# Side-chain changes at the interface of a helical minibinder

The surface that this binder covers combines a largely nonpolar patch between helices, a cluster of acidic side chains and a rim of loops bearing an exposed tryptophan. It belongs to a bacterial protein annotated as a nuclear pore complex subunit, possibly a single domain of it. The binder has 76 residues in three helices and initially meets the target through the second and third.

Target sequence: MELLKIRGDWKNPSVLFNPNGKLQIWGRSLPENALDTYNPIFKWLDAYKENPSDNTEIDFKLEYFNTTSSKLIYEIFKKFEELKNSGNNLSVKWHYESDDPDMEEEGKLLSNIIKVNIELIAVDEFDFNY

Starting binder sequence: QRRSEDELSEDEREVRFLAQFARLFFMRFVRWFSKIIKRYIKENGGDSEFLRELREEFRKEMLEDFLAALEALLRQ

Predicted complex (target, then binder):
Amino acid sequence: MELLKIRGDWKNPSVLFNPNGKLQIWGRSLPENALDTYNPIFKWLDAYKENPSDNTEIDFKLEYFNTTSSKLIYEIFKKFEELKNSGNNLSVKWHYESDDPDMEEEGKLLSNIIKVNIELIAVDEFDFNY
Amino acid sequence: QRRSEDELSEDEREVRFLAQFARLFFMRFVRWFSKIIKRYIKENGGDSEFLRELREEFRKEMLEDFLAALEALLRQ
Repeated sequence: MELLKIRGDWKNPSVLFNPNGKLQIWGRSLPENALDTYNPIFKWLDAYKENPSDNTEIDFKLEYFNTTSSKLIYEIFKKFEELKNSGNNLSVKWHYESDDPDMEEEGKLLSNIIKVNIELIAVDEFDFNY
Repeated sequence: QRRSEDELSEDEREVRFLAQFARLFFMRFVRWFSKIIKRYIKENGGDSEFLRELREEFRKEMLEDFLAALEALLRQ
């Protein structure tokens, strides 16, 4: 399967999903059409789980995402839970800015309700160089 | 935690996540918007056509996402 590479903008996240199991999503999510933004991610993940890499590592680095995006991000985590339940060695890294305790608390809640191991990583300020 | 011993249905898990996220809507938006505006002013100076356009987009986003947040809270 092919690499998923999406160049984001100030409203849409950047995505780099490698079939070798290195998955990254970063930037901001407040899309004009959330399904258009997230459907390629869903399609890629559905294909990936049919023949995944032995190890999967996901880095989430979103400085902000809106309420509409939160439902679609939750759906991504449900797909990760399905991967873990099928036996994948899955590692999730939830990055948050140190002055954003609400983003930290969202990561904690996800870890409680989606049964995957989530590492919470504080950063001083995101630097979104490509 | 006592809640961690209860099994939630898939719908209950989604509602709990979305409701917690929605309760913090205003403070999350204000924090983030303030940081973006400060960054822009630091890099480009005060009022400009781009800054005006950015404020317009944020006003639109705030209104649209407020309704999404309210809907999520009413599902709780």

All structures and effects on binding described here are computed, not measured. Each design is compared with its parent, the best design up to that point. Changes always refer to the binder, and target residues are identified as such.

## The acidic cluster and adjoining loops

Predicted binding of the target deteriorates after R31Q and E57W. In helix 2, R31 forms salt bridges with target E97, D99 and D100, whereas the neutral glutamine only grazes target D102. In helix 3, tryptophan packs against target W10, K11 and L30 but gives up the glutamate's salt bridge to K11. The added packing apparently cannot repay the lost charge pairing.

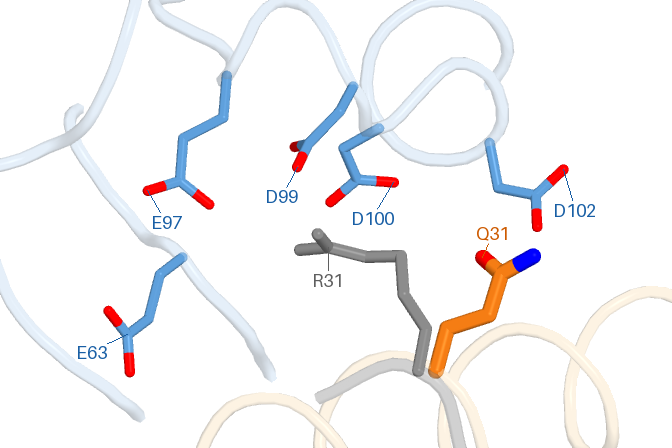
R31Q with target E63, E97, D99, D100 and D102; in close-ups the old side chain is gray, the new one orange and the target blue. In every panel, a dashed line is a polar contact in that particular model; the text follows the consensus of the predictions, so the two can differ.

The K35H, E61Q variant is expected to lose affinity. Histidine, shorter than lysine and mostly uncharged, drops the salt bridges to target E97 and D99. Q61 still lies against target L30 but hydrogen-bonds to its backbone instead of to target N66. Either change could be responsible.

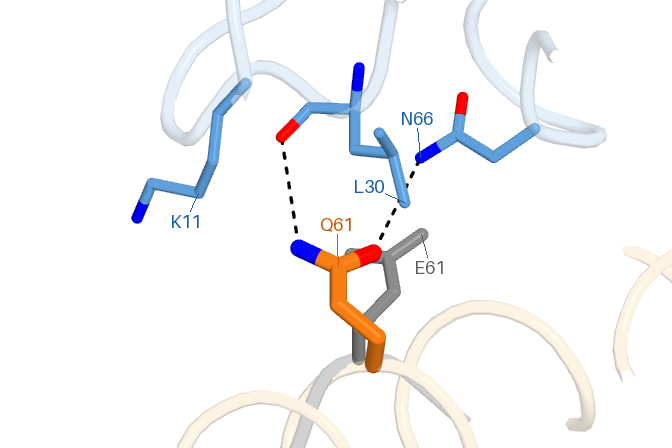
E61Q with target K11, L30 and N66.

According to the prediction, R28Q and W32I make the binder far worse at holding the target. In the parent, binder R28 rests on target Y64 and D102 and hydrogen-bonds to the backbone of F65, while W32 covers target R28, L30, E63 and Y64. The variant cannot be placed reliably, suggesting that at least one of these large side chains anchors helix 2.

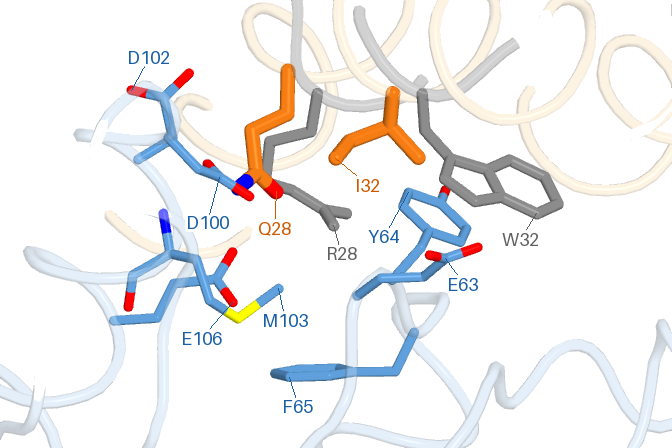
W32I and R28Q with target E63, Y64, F65, D100, D102, M103 and E106.

Modelled binding improves after L24K and F29L. L24 holds a hydrocarbon side chain against target D102, while lysine forms salt bridges with both D102 and E105, a more natural match for an acidic surface. L29 also settles against target Y64, which phenylalanine scarcely reached. Both may contribute, and this design becomes the parent.

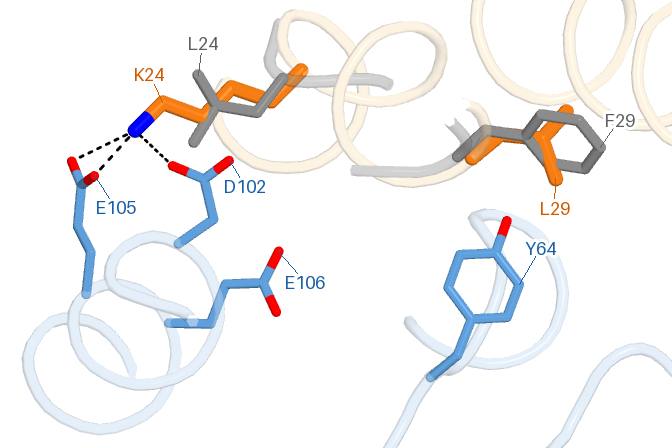
L24K and F29L with target Y64, D102, E105 and E106.

## The threonine edge and the nonpolar patch

The R13K, D65E variant is predicted to lose affinity. Like arginine, K13 packs against target I113 and hydrogen-bonds to its backbone. Like aspartate, E65 touches target N66 and hydrogen-bonds to T67. Binder R39 now sits near the similarly charged target R28, but the contacts offer no clear explanation.

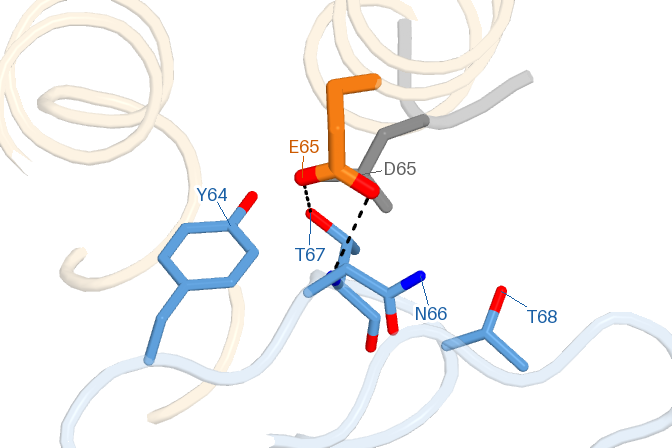
D65E with target Y64, N66, T67 and T68.

In the model, Q20M, L29M, E57V and D65S weaken the binder's hold. The methionines keep the packing against target L109 and Y64, and M20 also reaches target E105. Valine, however, forfeits the salt bridge to target K11, and the small serine retains only a hydrogen bond to the side chain of target T67. These polar losses are plausible causes.

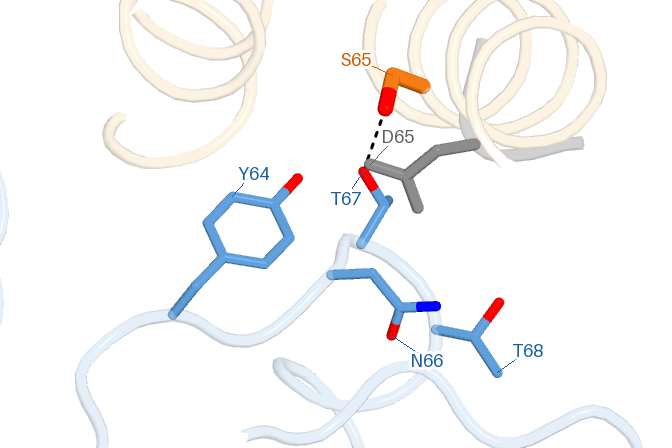
D65S with target Y64, N66, T67 and T68.

Computed binding improves after E5Y, F21V and E71L. Tyrosine brings helix 1 into the interface, laying its ring on target L109, N112 and I113, where glutamate had no lasting contact. V21 keeps target F65, S70 and E106 but releases N66 and T67, and position 71 stays out of contact. The new packing or a better fit at position 21 could explain the gain, and all three changes are carried forward.

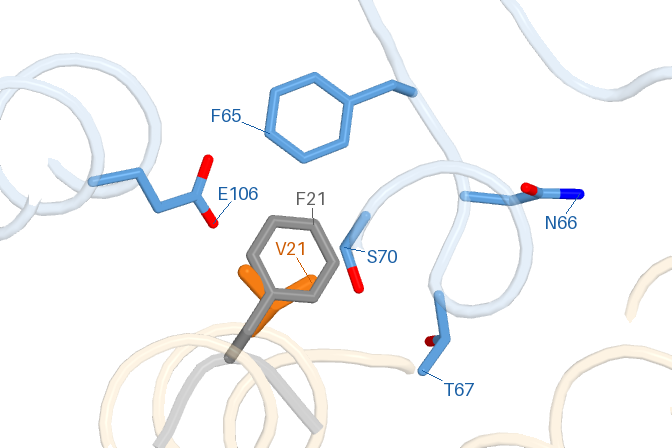
F21V with target F65, N66, T67, S70 and E106.

The I36R, A69V variant is expected to bind less tightly. Arginine makes a new contact with target W10, but binder F33 loses its own. Valine touches target T67 as alanine does, while binder D65 loses its hydrogen bonds to target T68. The larger side chains may be displacing useful neighbors.

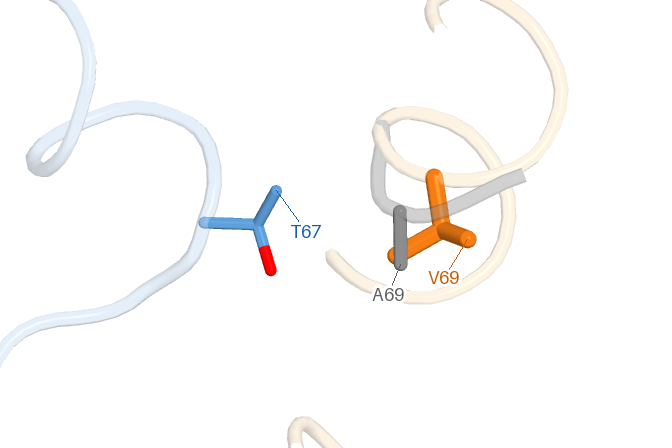
A69V with target T67.

According to the prediction, Y5S and F17R leave the binder much less able to hold the target, and no dependable pose emerges. In the parent, F17 sits among target S70, Y74, E106, L109 and L110, and Y5 covers the adjacent L109, N112 and I113. Removing both rings and putting a charge into this largely nonpolar patch probably undoes the interface.

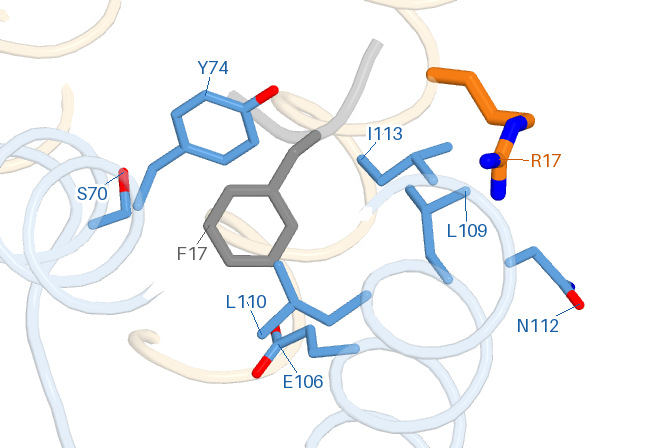
F17R, with the variant laid onto the parent's pose, beside target S70, Y74, E106, L109, L110, N112 and I113.

Predicted binding deteriorates sharply after R16M, V21N, R28Y and E57Y, and the binder's position is again uncertain. R16 has little contact to lose, but the other changes put a polar amide where V21 meets target F65 and remove the charges that pair binder R28 with target E106 and binder E57 with target K11. Their effects cannot be separated.

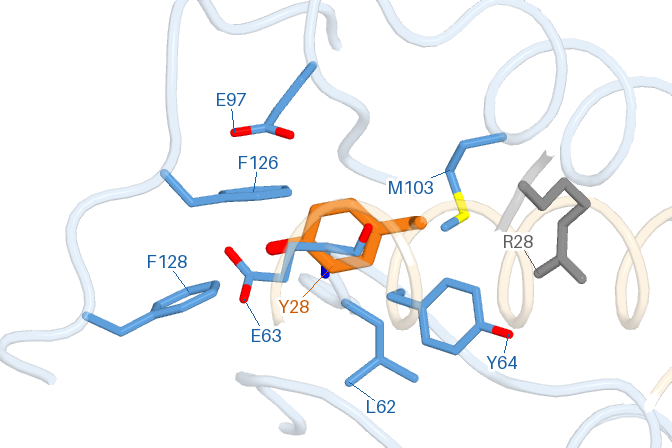
R28Y, with the variant laid onto the parent's pose, beside target L62, E63, Y64, E97, M103, F126 and F128.

The E14A, V21I, K35R variant is predicted to lose much of its affinity. A14 still touches target Y74, I21 adds target T67, and R35 extends its salt bridges to target D100. Elsewhere, binder Y5 parts from target L109, D6 from target K115 and F17 from target E106. The local contacts do not account for so large a drop.

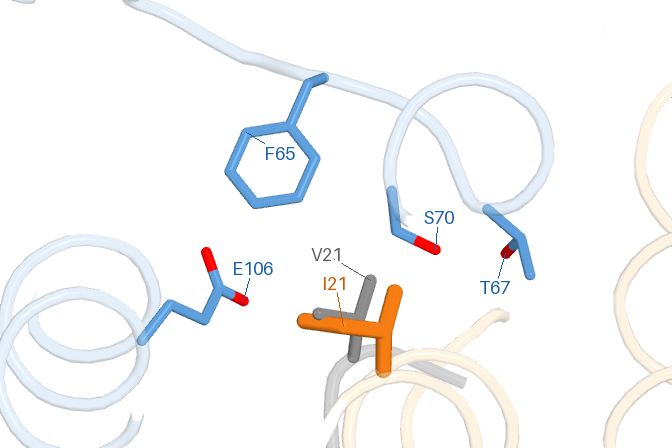
V21I with target F65, T67, S70 and E106.

## Helix 2 and the loop rim

By the model's estimate, Q1G, R13K, M27R and W32F strengthen the binder's hold. R27 forms a salt bridge with target D102 where methionine had no steady partner, and binder K24 now also pairs with target E105 and E106. F32 keeps the packing on target R28, L30, E63 and Y64, though it loses W10 and the hydrogen bond to E63. G1 makes no contact, and K13 still meets target I113 but no longer lies near target K115, a like charge. Better charge matching is a likely reason, and all four changes enter the parent.

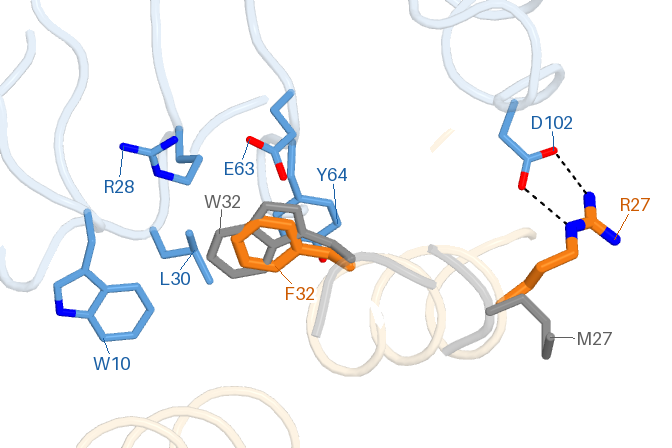
W32F and M27R with target W10, R28, L30, E63, Y64 and D102.

Modelled binding deteriorates after K24R, E53M and D65N. Arginine keeps the salt bridge to target D102 but not those to E105 and E106. Methionine touches target W10 without the glutamate's hydrogen bond, and asparagine loses the bond to the side chain of target T67. Each change thus gives up some polar contact.

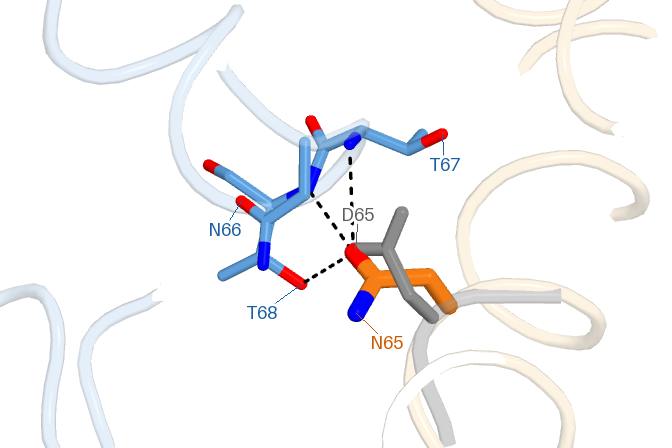
D65N with target N66, T67 and T68.

The F17P, L29T variant is expected to lose a great deal of affinity. Proline lacks both the aromatic ring and the backbone NH that a helix needs, and it makes no stable contact with the target. The binder shifts, and Y5 leaves target L109, N112 and I113. A new hydrogen bond from T29 to target Y64 appears to be little compensation.

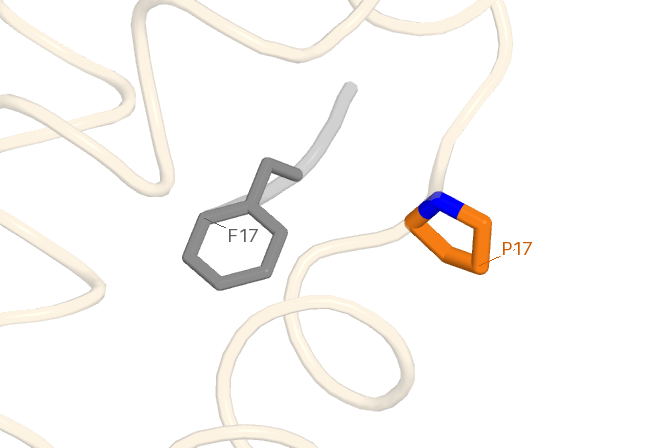
F17P, with the old binder laid onto the new pose and no target residue near enough to draw.

According to the prediction, F33L and E53I greatly weaken the binder's hold. Leucine loses the phenylalanine's contact with target L30, and isoleucine touches target W10 but cannot hydrogen-bond to it. Binder I36 and E61 also come away from target W10 and L30, respectively, which suggests a wider loosening along the rim.

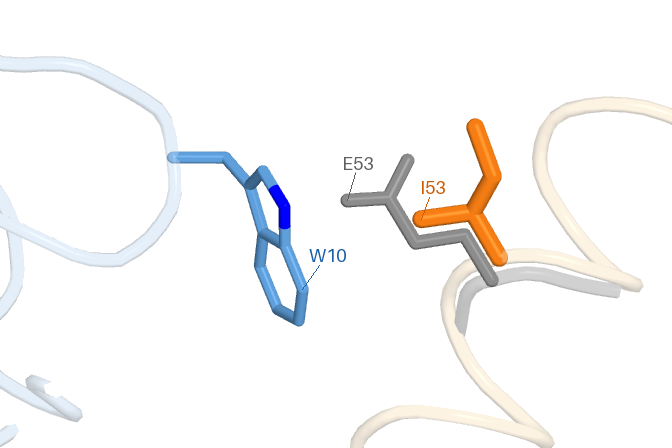
E53I with target W10.

## Helix 3 and the flanks of the patch

Computed binding deteriorates after E57D and D65E. D57 preserves the salt bridge to target K11, but the longer E65 hydrogen-bonds to target T67 without engaging T68. Target W10 exchanges binder F50 and E53 for F32 and F33. With both charges conserved, side-chain length seems to matter at one or both positions.

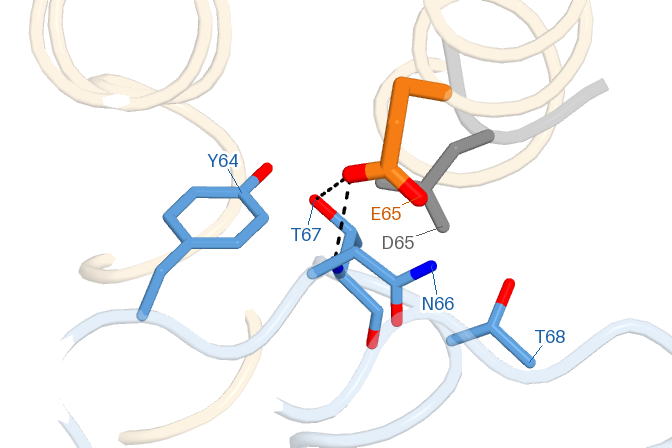
D65E with target Y64, N66, T67 and T68.

The F17W, R27H, L29R, A69E variant is predicted to bind far less tightly. The pose changes, leaving W17 without steady contact and pulling Y5 off the patch, perhaps because tryptophan is too bulky for the site. H27 replaces the salt bridge to target D102 with a hydrogen bond, R29 bonds to target Y64 and T67, and E69 only brushes T67.

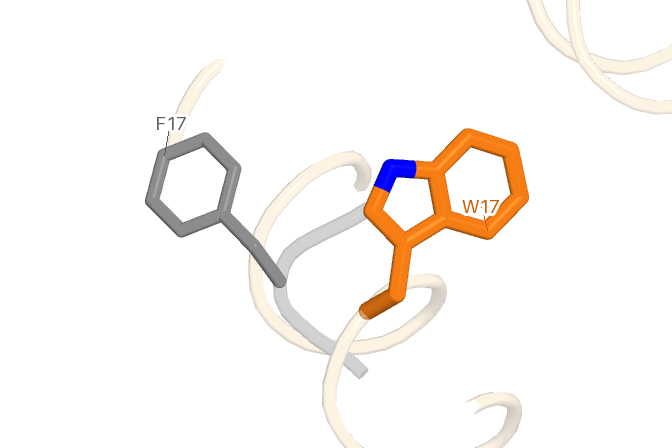
F17W, with the old binder laid onto the new pose and no target residue near enough to draw.

In the model, E10R, D65S and A69T make the binder much worse at holding the target. Reversing the charge at position 10 turns a salt bridge with target K78 into a meeting of like charges, although arginine finds target E82. S65 keeps only a hydrogen bond to target T67, and T69 loses the alanine's contact with it. Both flanks probably suffer.

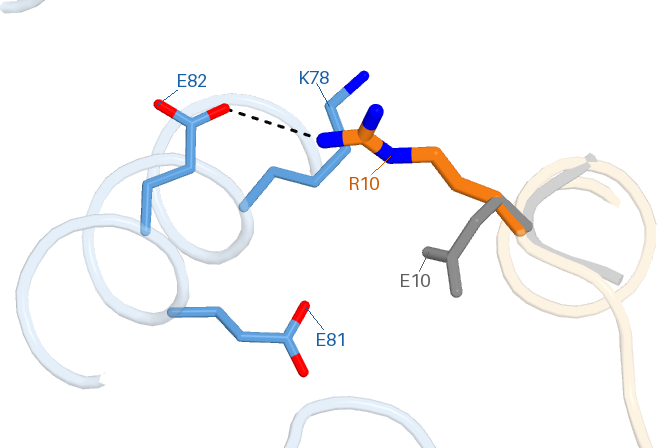
E10R with target K78, E81 and E82.

## What the target asks of a binder

The best design overall carries Q1G, E5Y, R13K, F21V, L24K, M27R, F29L, W32F and E71L. It is predicted to bind far better than the starting design, with a confidently modelled interface.

Final binder sequence: GRRSYDELSEDEKEVRFLAQVARKFFRRLVRFFSKIIKRYIKENGGDSEFLRELREEFRKEMLEDFLAALLALLRQ

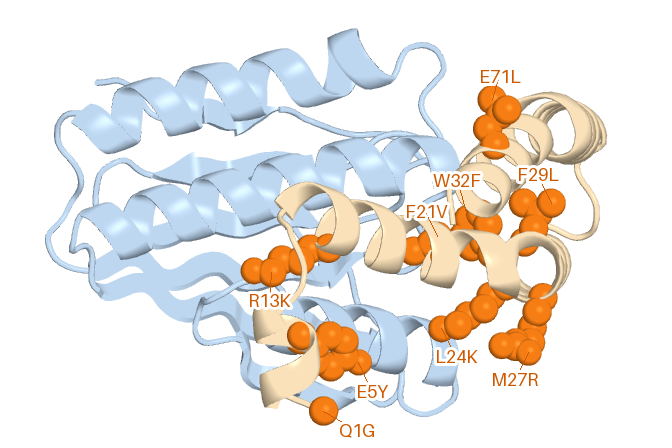
The final complex, with the target pale blue, the binder pale orange and side chains that differ from the start as orange spheres.

Because every design combines changes, preferences at single positions remain inferences. On the nonpolar patch around target Y74, L109, L110 and I113, the predictions favor phenylalanine at binder position 17 and tyrosine at 5, with valine nearby at 21. Facing the acidic cluster from target E97 to E106, they favor positive charge, specifically lysine at binder positions 24 and 35 and arginine at 27, 28 and 31.

Along the rim, the favored binder has aromatic rings at 32 and 33 against target L30, and glutamates at 53, 57 and 61 for target W10, K11 and N66. Aspartate at binder position 65 suits target T67 and T68, with a small alanine beside it at 69, and glutamate at 10 complements target K78.

The predictions argue against replacing binder F17 or D65, neutralizing the basic face of helix 2, and trading the acidic side chains of helix 3 for nonpolar ones. They also caution against enlarging a side chain merely to gain a contact, since its neighbors may lose their own.